Biochemist: The target is UPF0102 protein JJ950_11425 from Hyphomicrobiales: MADRQKAYRTGLQAEEIAARFLRSLGLEEIDRRARMAGGEIDLVVEDAETLVFVEVKARARLSDGVEAVSARQQSRIRAGLRAWLAAHDEDGARMASQNVRCDVVVVAPGHDPLHIPNAFSAAEDGGF

The starting design is a 63-residue minibinder: SPSITVLVSAGGNLSLEYVDAAGEVALREVVTSEIPLSFDERLRIVKRFVREAEEIDEEARRQ

A model of the two together, with the target as the first chain:
């Protein structure tokens, strides 16, 4: 069971599954596996009003993916987010015109993706 | 396929819904709070809900 699930995820990338799901919600992919000095971002997607940084969790069960979300990961995602904006929003235009949020998508065999919008809420000093 | 929907309202309320393989809403929870839920509180609620939904799905598959 686990070996086939791993092979399935290798054959159909979890980020691709998540990106197609998010596109069905009107969120178009603009970056993927963005490696930044402050952290790595699995997907960046957007619509006209919202820029979304997405963490993708691929697990055998949906609950395992939710369990994998942690406060430490929140810190890493925020660092990557800041680095991405520094590289792609140098004049601040996106920050001025779009809402920025962080979502989680959990991918598991046999289930539609689990989308947790705004999974990492703005903390008091985690603002943008 | 069975699905779980998580919605976060502007006021920070959390709405969760599990639709089973037959297309029926088998589990639904609405969590309201005067103060917006923290990251940890939202994740705890989502984790519990997802585990409950999985238990229902697994039980249905055994029958």
């Amino acid at each position: 069971m686990a070996d086939r699930q791993k092979a399935y995820r290798t054959g159909l990338q979890a980020e691709e599954i998540a990106a197609r799901f998010l596109r069905s919600l009107g969120l178009e992919e603009i970056d993927r596996r963005a490696r930044m000095a402050g952290g790595e971002i699995d997907l960046v997607v957007e619509d006209a009003e919202t820029l979304v940084f997405v963490e993708v969790k691929a697990r055998a069960r949906l609950s395992d993916g939710v369990e994998a979300v942690s406060a430490r990961q929140q810190s890493r995602i925020r660092a990557g987010l800041r680095a991405w904006l520094a590289a792609h929003d140098e004049d601040g235009a996106r920050m001025a015109s779009q809402n920025v949020r962080c979502d989680v998508v959990v991918v598991a065999p046999g289930h539609d993706p689990l989308h947790i919008p705004n999974a990492f809420s703005a903390a008091e000093d985690g603002g943008f | 396929s069975p699905s779980i929907t998580v919605l976060v309202s502007a006021g920070g309320n959390l709405s969760l819904e599990y639709v089973d393989a037959a297309g029926e809403v088998a589990l639904r929870e609405v969590v309201t709070s005067e103060i917006p839920l923290s990251f940890d509180e939202r994740l705890r609620i989502v984790k519990r809900f997802v585990r409950e939904a999985e238990e229902i799905d697994e039980e249905a598959r055994r029958q």

How does it sit?

Structural biologist: Every structure and outcome here is a model's prediction, not a laboratory measurement. The binder's first strand lies against target D112, L114 and P117. Its helix runs from F39, near target F120, past target V66 to E54 and E58, beside target R61.

Biochemist: The first step is K47I with E54L. K47 touches target V66 and salt-bridges E67; E54 salt-bridges target R61 and hydrogen-bonds to L62 and S63. True or false: this favors binding.

Structural biologist: False; predicted binding falls sharply, and no reliable pose emerges. Losing those polar contacts is a plausible cause, though neither mutation is isolated.

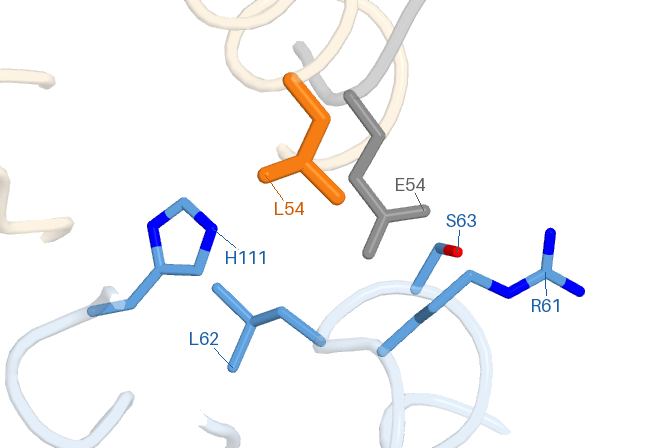
E54L near target R61, L62 and S63, with the old side chain gray, the new orange and target residues blue. Here and below, any dashes link polar atoms that lie close in one sampled model; some don't hold up in repeat predictions, and the text doesn't count them.

Biochemist: Would F39Y with E54K help or hurt? F39 rests against target V69, S70, Q74, A119 and F120.

Structural biologist: Hurt badly, the model says; it cannot place the binder confidently. Lysine at 54 cannot accept hydrogen bonds and may repel target R61.

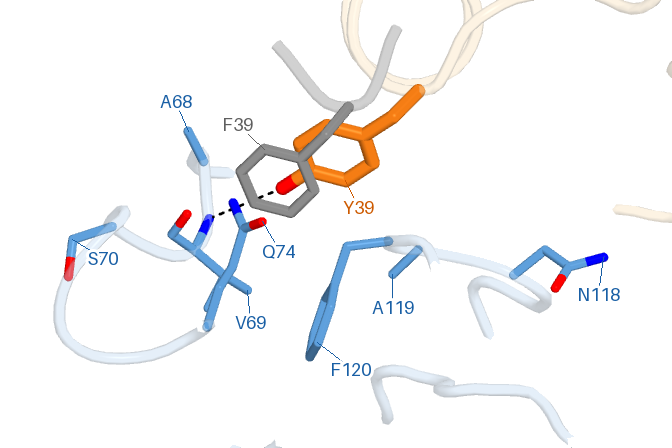
F39Y near target V69, Q74 and F120.

Biochemist: Do V6S, R42K, V46L and E54D improve binding? V6 touches target P117, R42 bonds to the N118 backbone, V46 meets V66 and I116, and E54 holds R61 through S63.

Structural biologist: No, predicted binding stays about the same. S6 and K42 lose contact, L46 keeps valine's partners, and K47 gains a bond to the target's V69 backbone. D54 still hydrogen-bonds to target S63, which may matter more than the lost salt bridge.

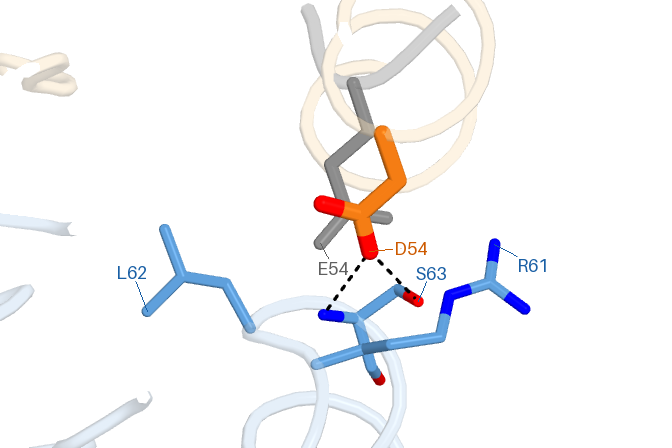
E54D near target R61, L62 and S63.

Biochemist: E58 salt-bridges target R61. Does binding rise after E58Y?

Structural biologist: No, the prediction stays flat. Tyrosine finds no steady partner, so that bridge seems dispensable.

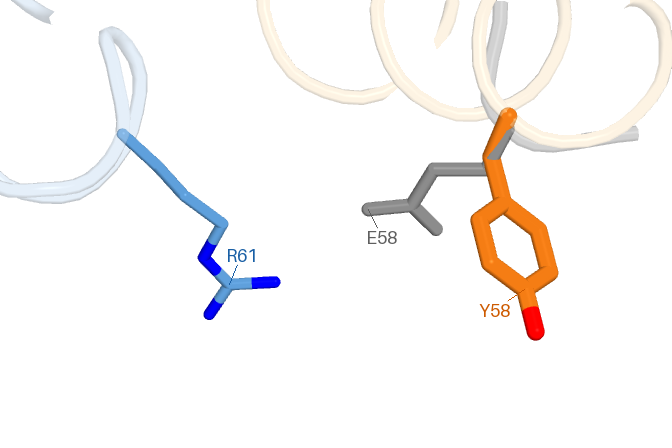
E58Y near target R61.

Biochemist: Is binding preserved with F39Y and K47N, replacing the ring by target F120 and the bridge to E67?

Structural biologist: Essentially preserved, in the model. Y39 lies against target A68, A119 and F120 and bonds to the V69 backbone; N47 bonds to the S63 and V66 backbones. Since tyrosine is tolerated here, E54K probably explains the earlier collapse.

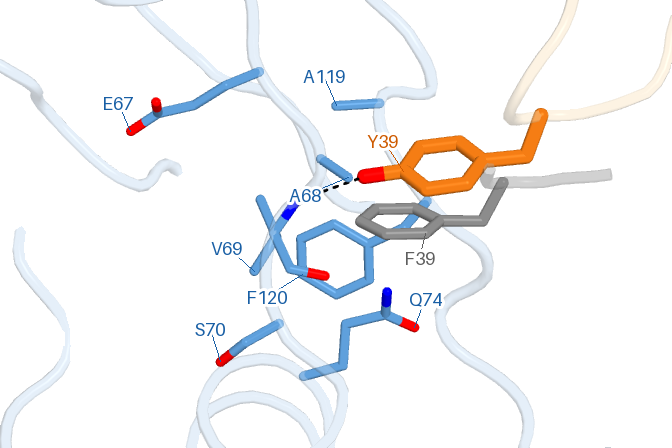
F39Y near target A68, V69, A119 and F120.

Biochemist: What do you expect from I4K with K47T? I4 touches target L114, and K47 touches V66 and E67.

Structural biologist: Likely impaired relative to the parent sequence. K4 only grazes target D112, and T47 touches E67. The binder shifts and loses contact with target V69, I116 and P117, but I can't assign that to either mutation.

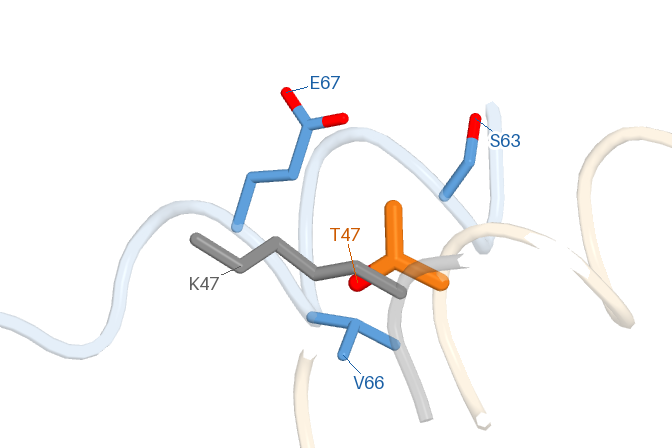
K47T near target S63, V66 and E67.

Biochemist: True or false: E54F alone, replacing the glutamate beside target R61, L62 and S63, favors binding.

Structural biologist: False; predicted binding drops steeply, with no dependable pose. This isolates position 54. Target L62 and S63 begin a helix, where exposed backbone NH groups commonly welcome a carboxylate, and phenylalanine cannot supply one.

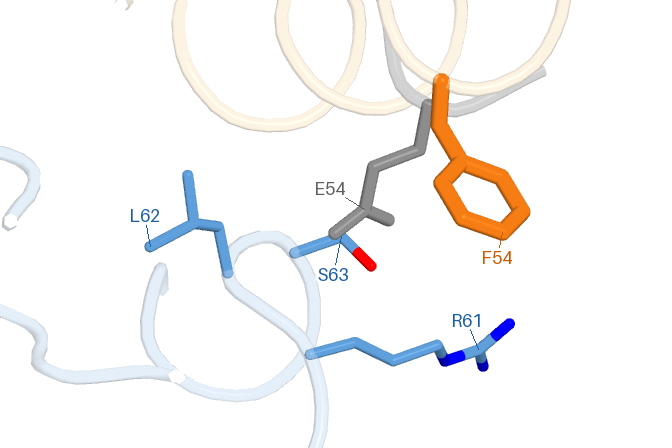
E54F near target R61, L62 and S63.

Biochemist: The binder's own R61 has no steady target contact. Would R61Q help or hurt?

Structural biologist: Neither, really, by prediction. Glutamine also stays clear, although binder V46 loses touch with target I116.

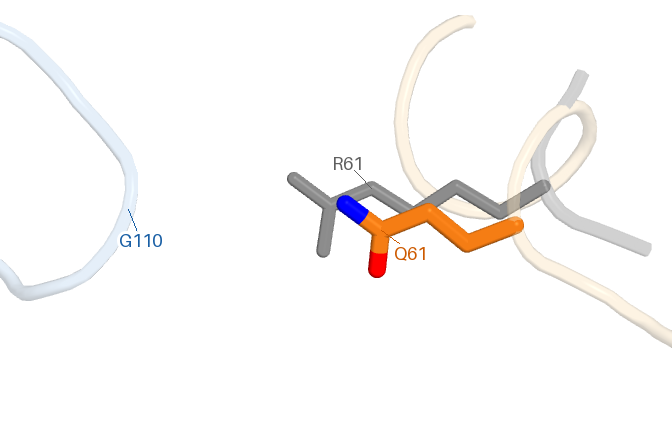
Binder R61Q with target G110.

Biochemist: Do V50L, R51Q, E54L and E58F improve binding? V50 sits against target L62 and S63, R51 skims S63 and E67, and both glutamates pair with target R61.

Structural biologist: No, modelled binding is far worse, with no convincing placement. Losing the carboxylate at 54 could suffice, so this says little about the others.

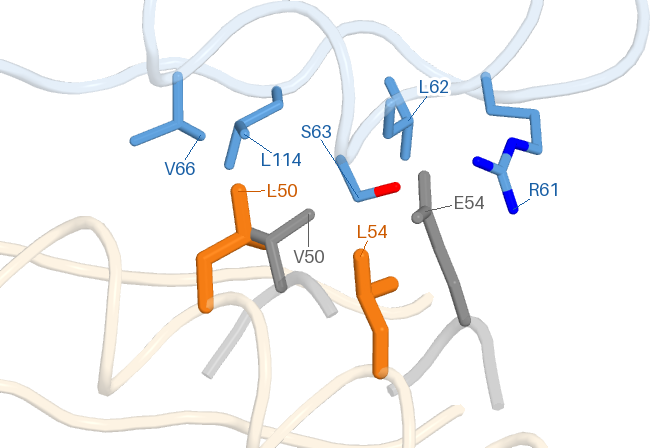
V50L and E54L near target R61, L62, S63 and V66.

Biochemist: Does binding rise when V50P alone replaces the valine against target L62 and S63?

Structural biologist: No, it falls heavily in the prediction, and the pose is uncertain. Proline lacks a backbone NH and probably distorts the binder's helix.

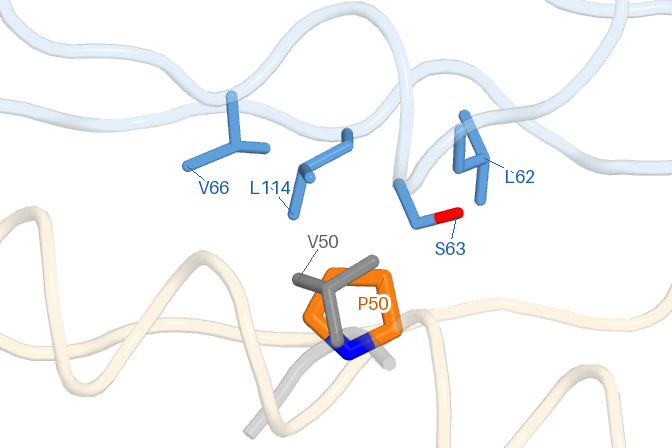
V50P near target L62, S63, V66 and L114.

Biochemist: Is binding preserved with F39E and E52R? F39 contacts the target around V69 and F120; E52 has no steady partner.

Structural biologist: Preserved and improved, as computed, so this becomes the parent sequence. E39 touches target F120 and bonds to the S121 backbone, while K47 trades target E67 for bonds to the S63 and V66 backbones. Those bonds may help, but R52, though out of contact, could contribute too.

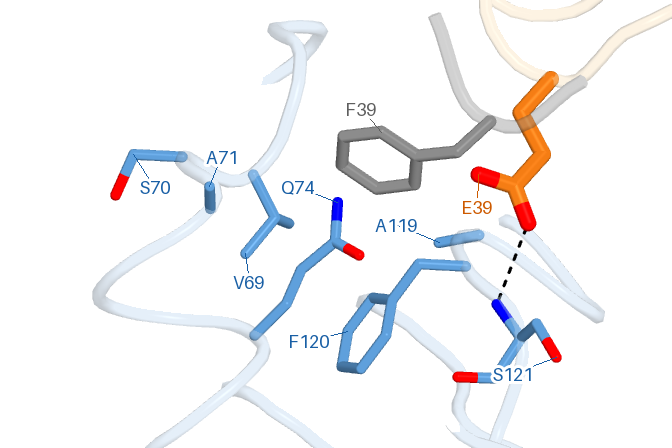
F39E near target Q74, F120 and S121.

Biochemist: What about P2T, S3K, I4F and E58Q? P2 touches target H111 and pairs backbones with D112, S3 touches D112, I4 meets L114, and E58 bridges target R61.

Structural biologist: Likely weaker than the parent sequence. T2 bonds to target H111 and F4 reaches L62 and L114, but K3 and Q58 lack steady partners. Losing the hold on target D112 may contribute.

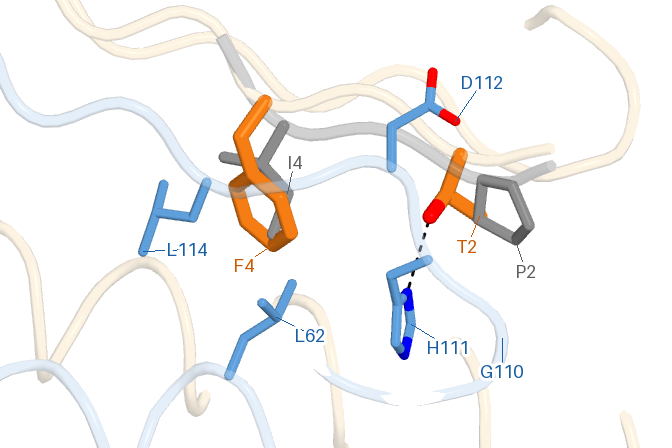
P2T and I4F near target L62, H111, D112 and L114.

Biochemist: V50 now touches target L62, S63 and L114. True or false: V50K favors binding.

Structural biologist: False; expected binding is much weaker, with no trustworthy pose. A long, charged side chain probably fits poorly between those target leucines.

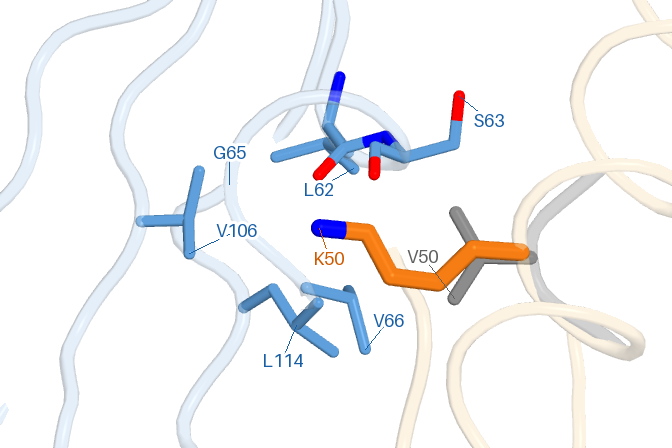
V50K, overlaid on the parent pose, near target L62, S63 and L114.

Biochemist: Would I4R with L43T help or hurt? I4 touches target L114, and L43 touches A68.

Structural biologist: Neither, the model suggests. R4 brushes target D112, T43 meets V66 and E67, and E39 gains a bond to Q74. That may offset the binder's lost strand contacts with target D112 and P117. A positive charge at 4 can apparently be tolerated.

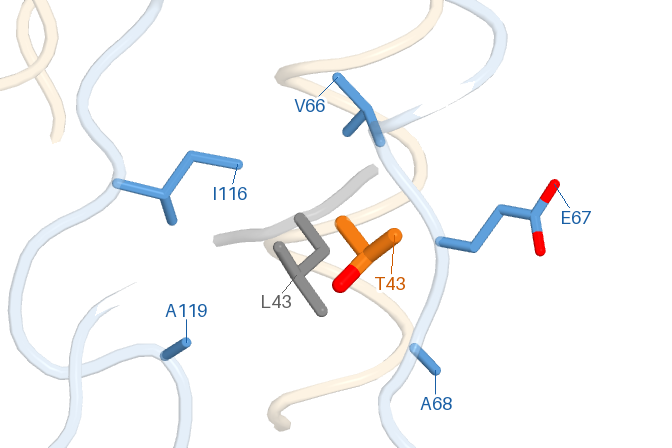
L43T near target V66, E67 and A68.

Biochemist: Does V50Q, at that spot between target L62 and L114, improve binding?

Structural biologist: No, predicted binding is far worse, and the placement is unreliable. Glutamine is neutral, so charge alone seems insufficient to explain lysine's result; length or polarity may be the problem.

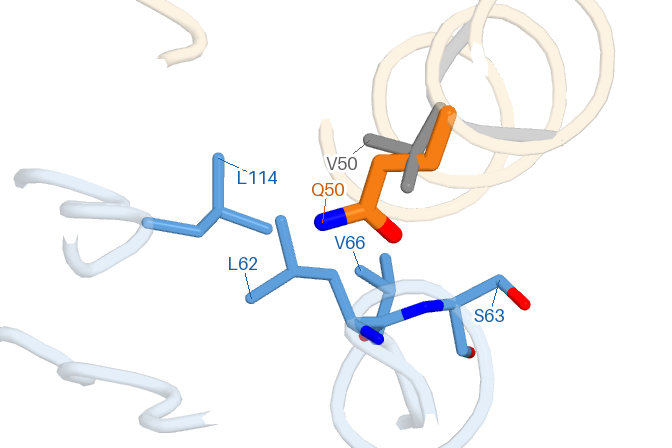
V50Q, overlaid on the parent pose, near target L62, S63 and L114.

Biochemist: E39 touches target F120 and bonds to S121. Does binding rise after E39H?

Structural biologist: Yes, it rises in the prediction, and this mutation joins the parent sequence. Histidine lies against target N118, A119 and F120 and bonds to the N118 backbone. Its compact polar ring seems to suit both packing and hydrogen bonding along this loop.

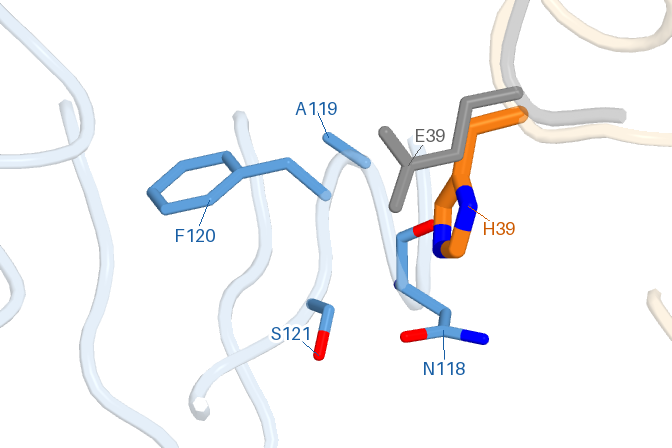
E39H near target N118, A119, F120 and S121.

Biochemist: Is binding preserved with P2D, R42D, L43F and D57L? P2 pairs with target D112, R42 bonds to N118, L43 touches A68 and I116, and D57 grazes H111.

Structural biologist: No, modelled binding is greatly reduced. F43 spreads over target V66, E67, A68 and A119, but D2 and L57 make only glancing contacts. D42 and H39 both lose target N118, which may matter, though no single mutation can be blamed.

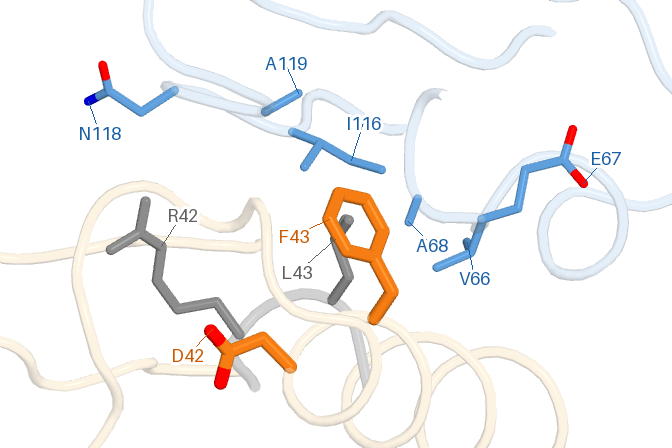
L43F and R42D near target V66, A68, N118 and A119.

Biochemist: What do you expect from L7E, V30I, V46I and R51L? L7 and V30 have no steady partners, V46 touches target V66, and R51 skims S63.

Structural biologist: Likely improved, so all four are kept. I46 retains target V66, L51 settles against S63, and binder S1 and P2 gain contact with target H111; E7 and I30 stay clear. Closer packing may help, but the credit can't be divided.

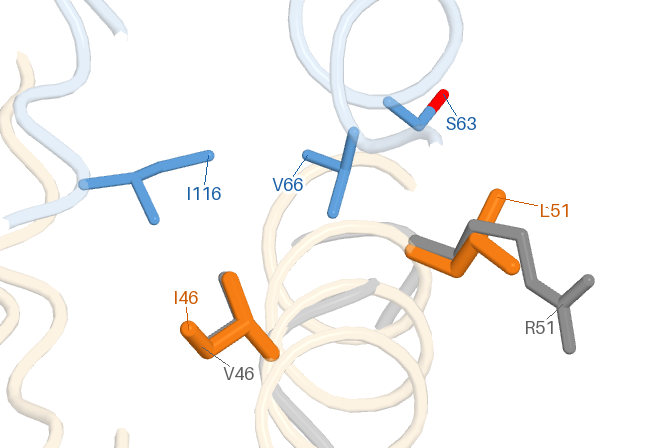
V46I and R51L near target S63, V66 and I116.

Biochemist: Which design is best overall?

Structural biologist: That one, with a confidently modelled interface and predicted binding far better than the start: SPSITVEVSAGGNLSLEYVDAAGEVALREIVTSEIPLSHDERLRIIKRFVLRAEEIDEEARRQ

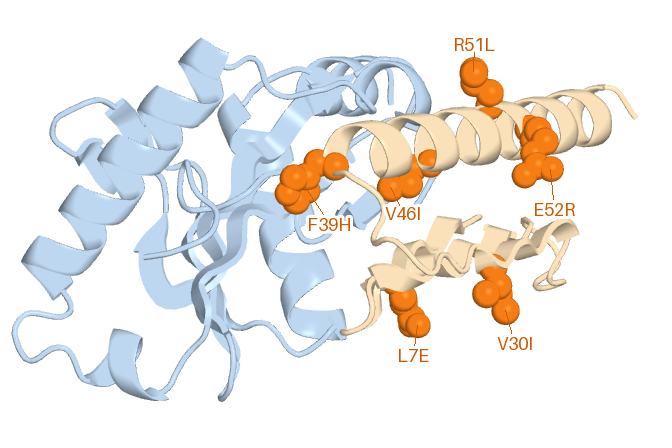
The final complex, target pale blue and binder pale orange, with side chains changed from the start as orange spheres.

Biochemist: So what does this target want?

Structural biologist: The predictions favor a carboxylate at binder 54 to hydrogen-bond with target S63, and valine at 50 against target L62. They favor histidine at 39 along target N118 to F120, with R42 also bonding to N118. The best design adds aliphatic side chains at 43, 46 and 51, facing target A68, V66 and S63, and keeps its first residues against target H111 and D112. The salt bridges from binder 47 and 58 appear optional. The predictions argue against hydrophobic or positive residues at 54, and against proline or long polar side chains at 50.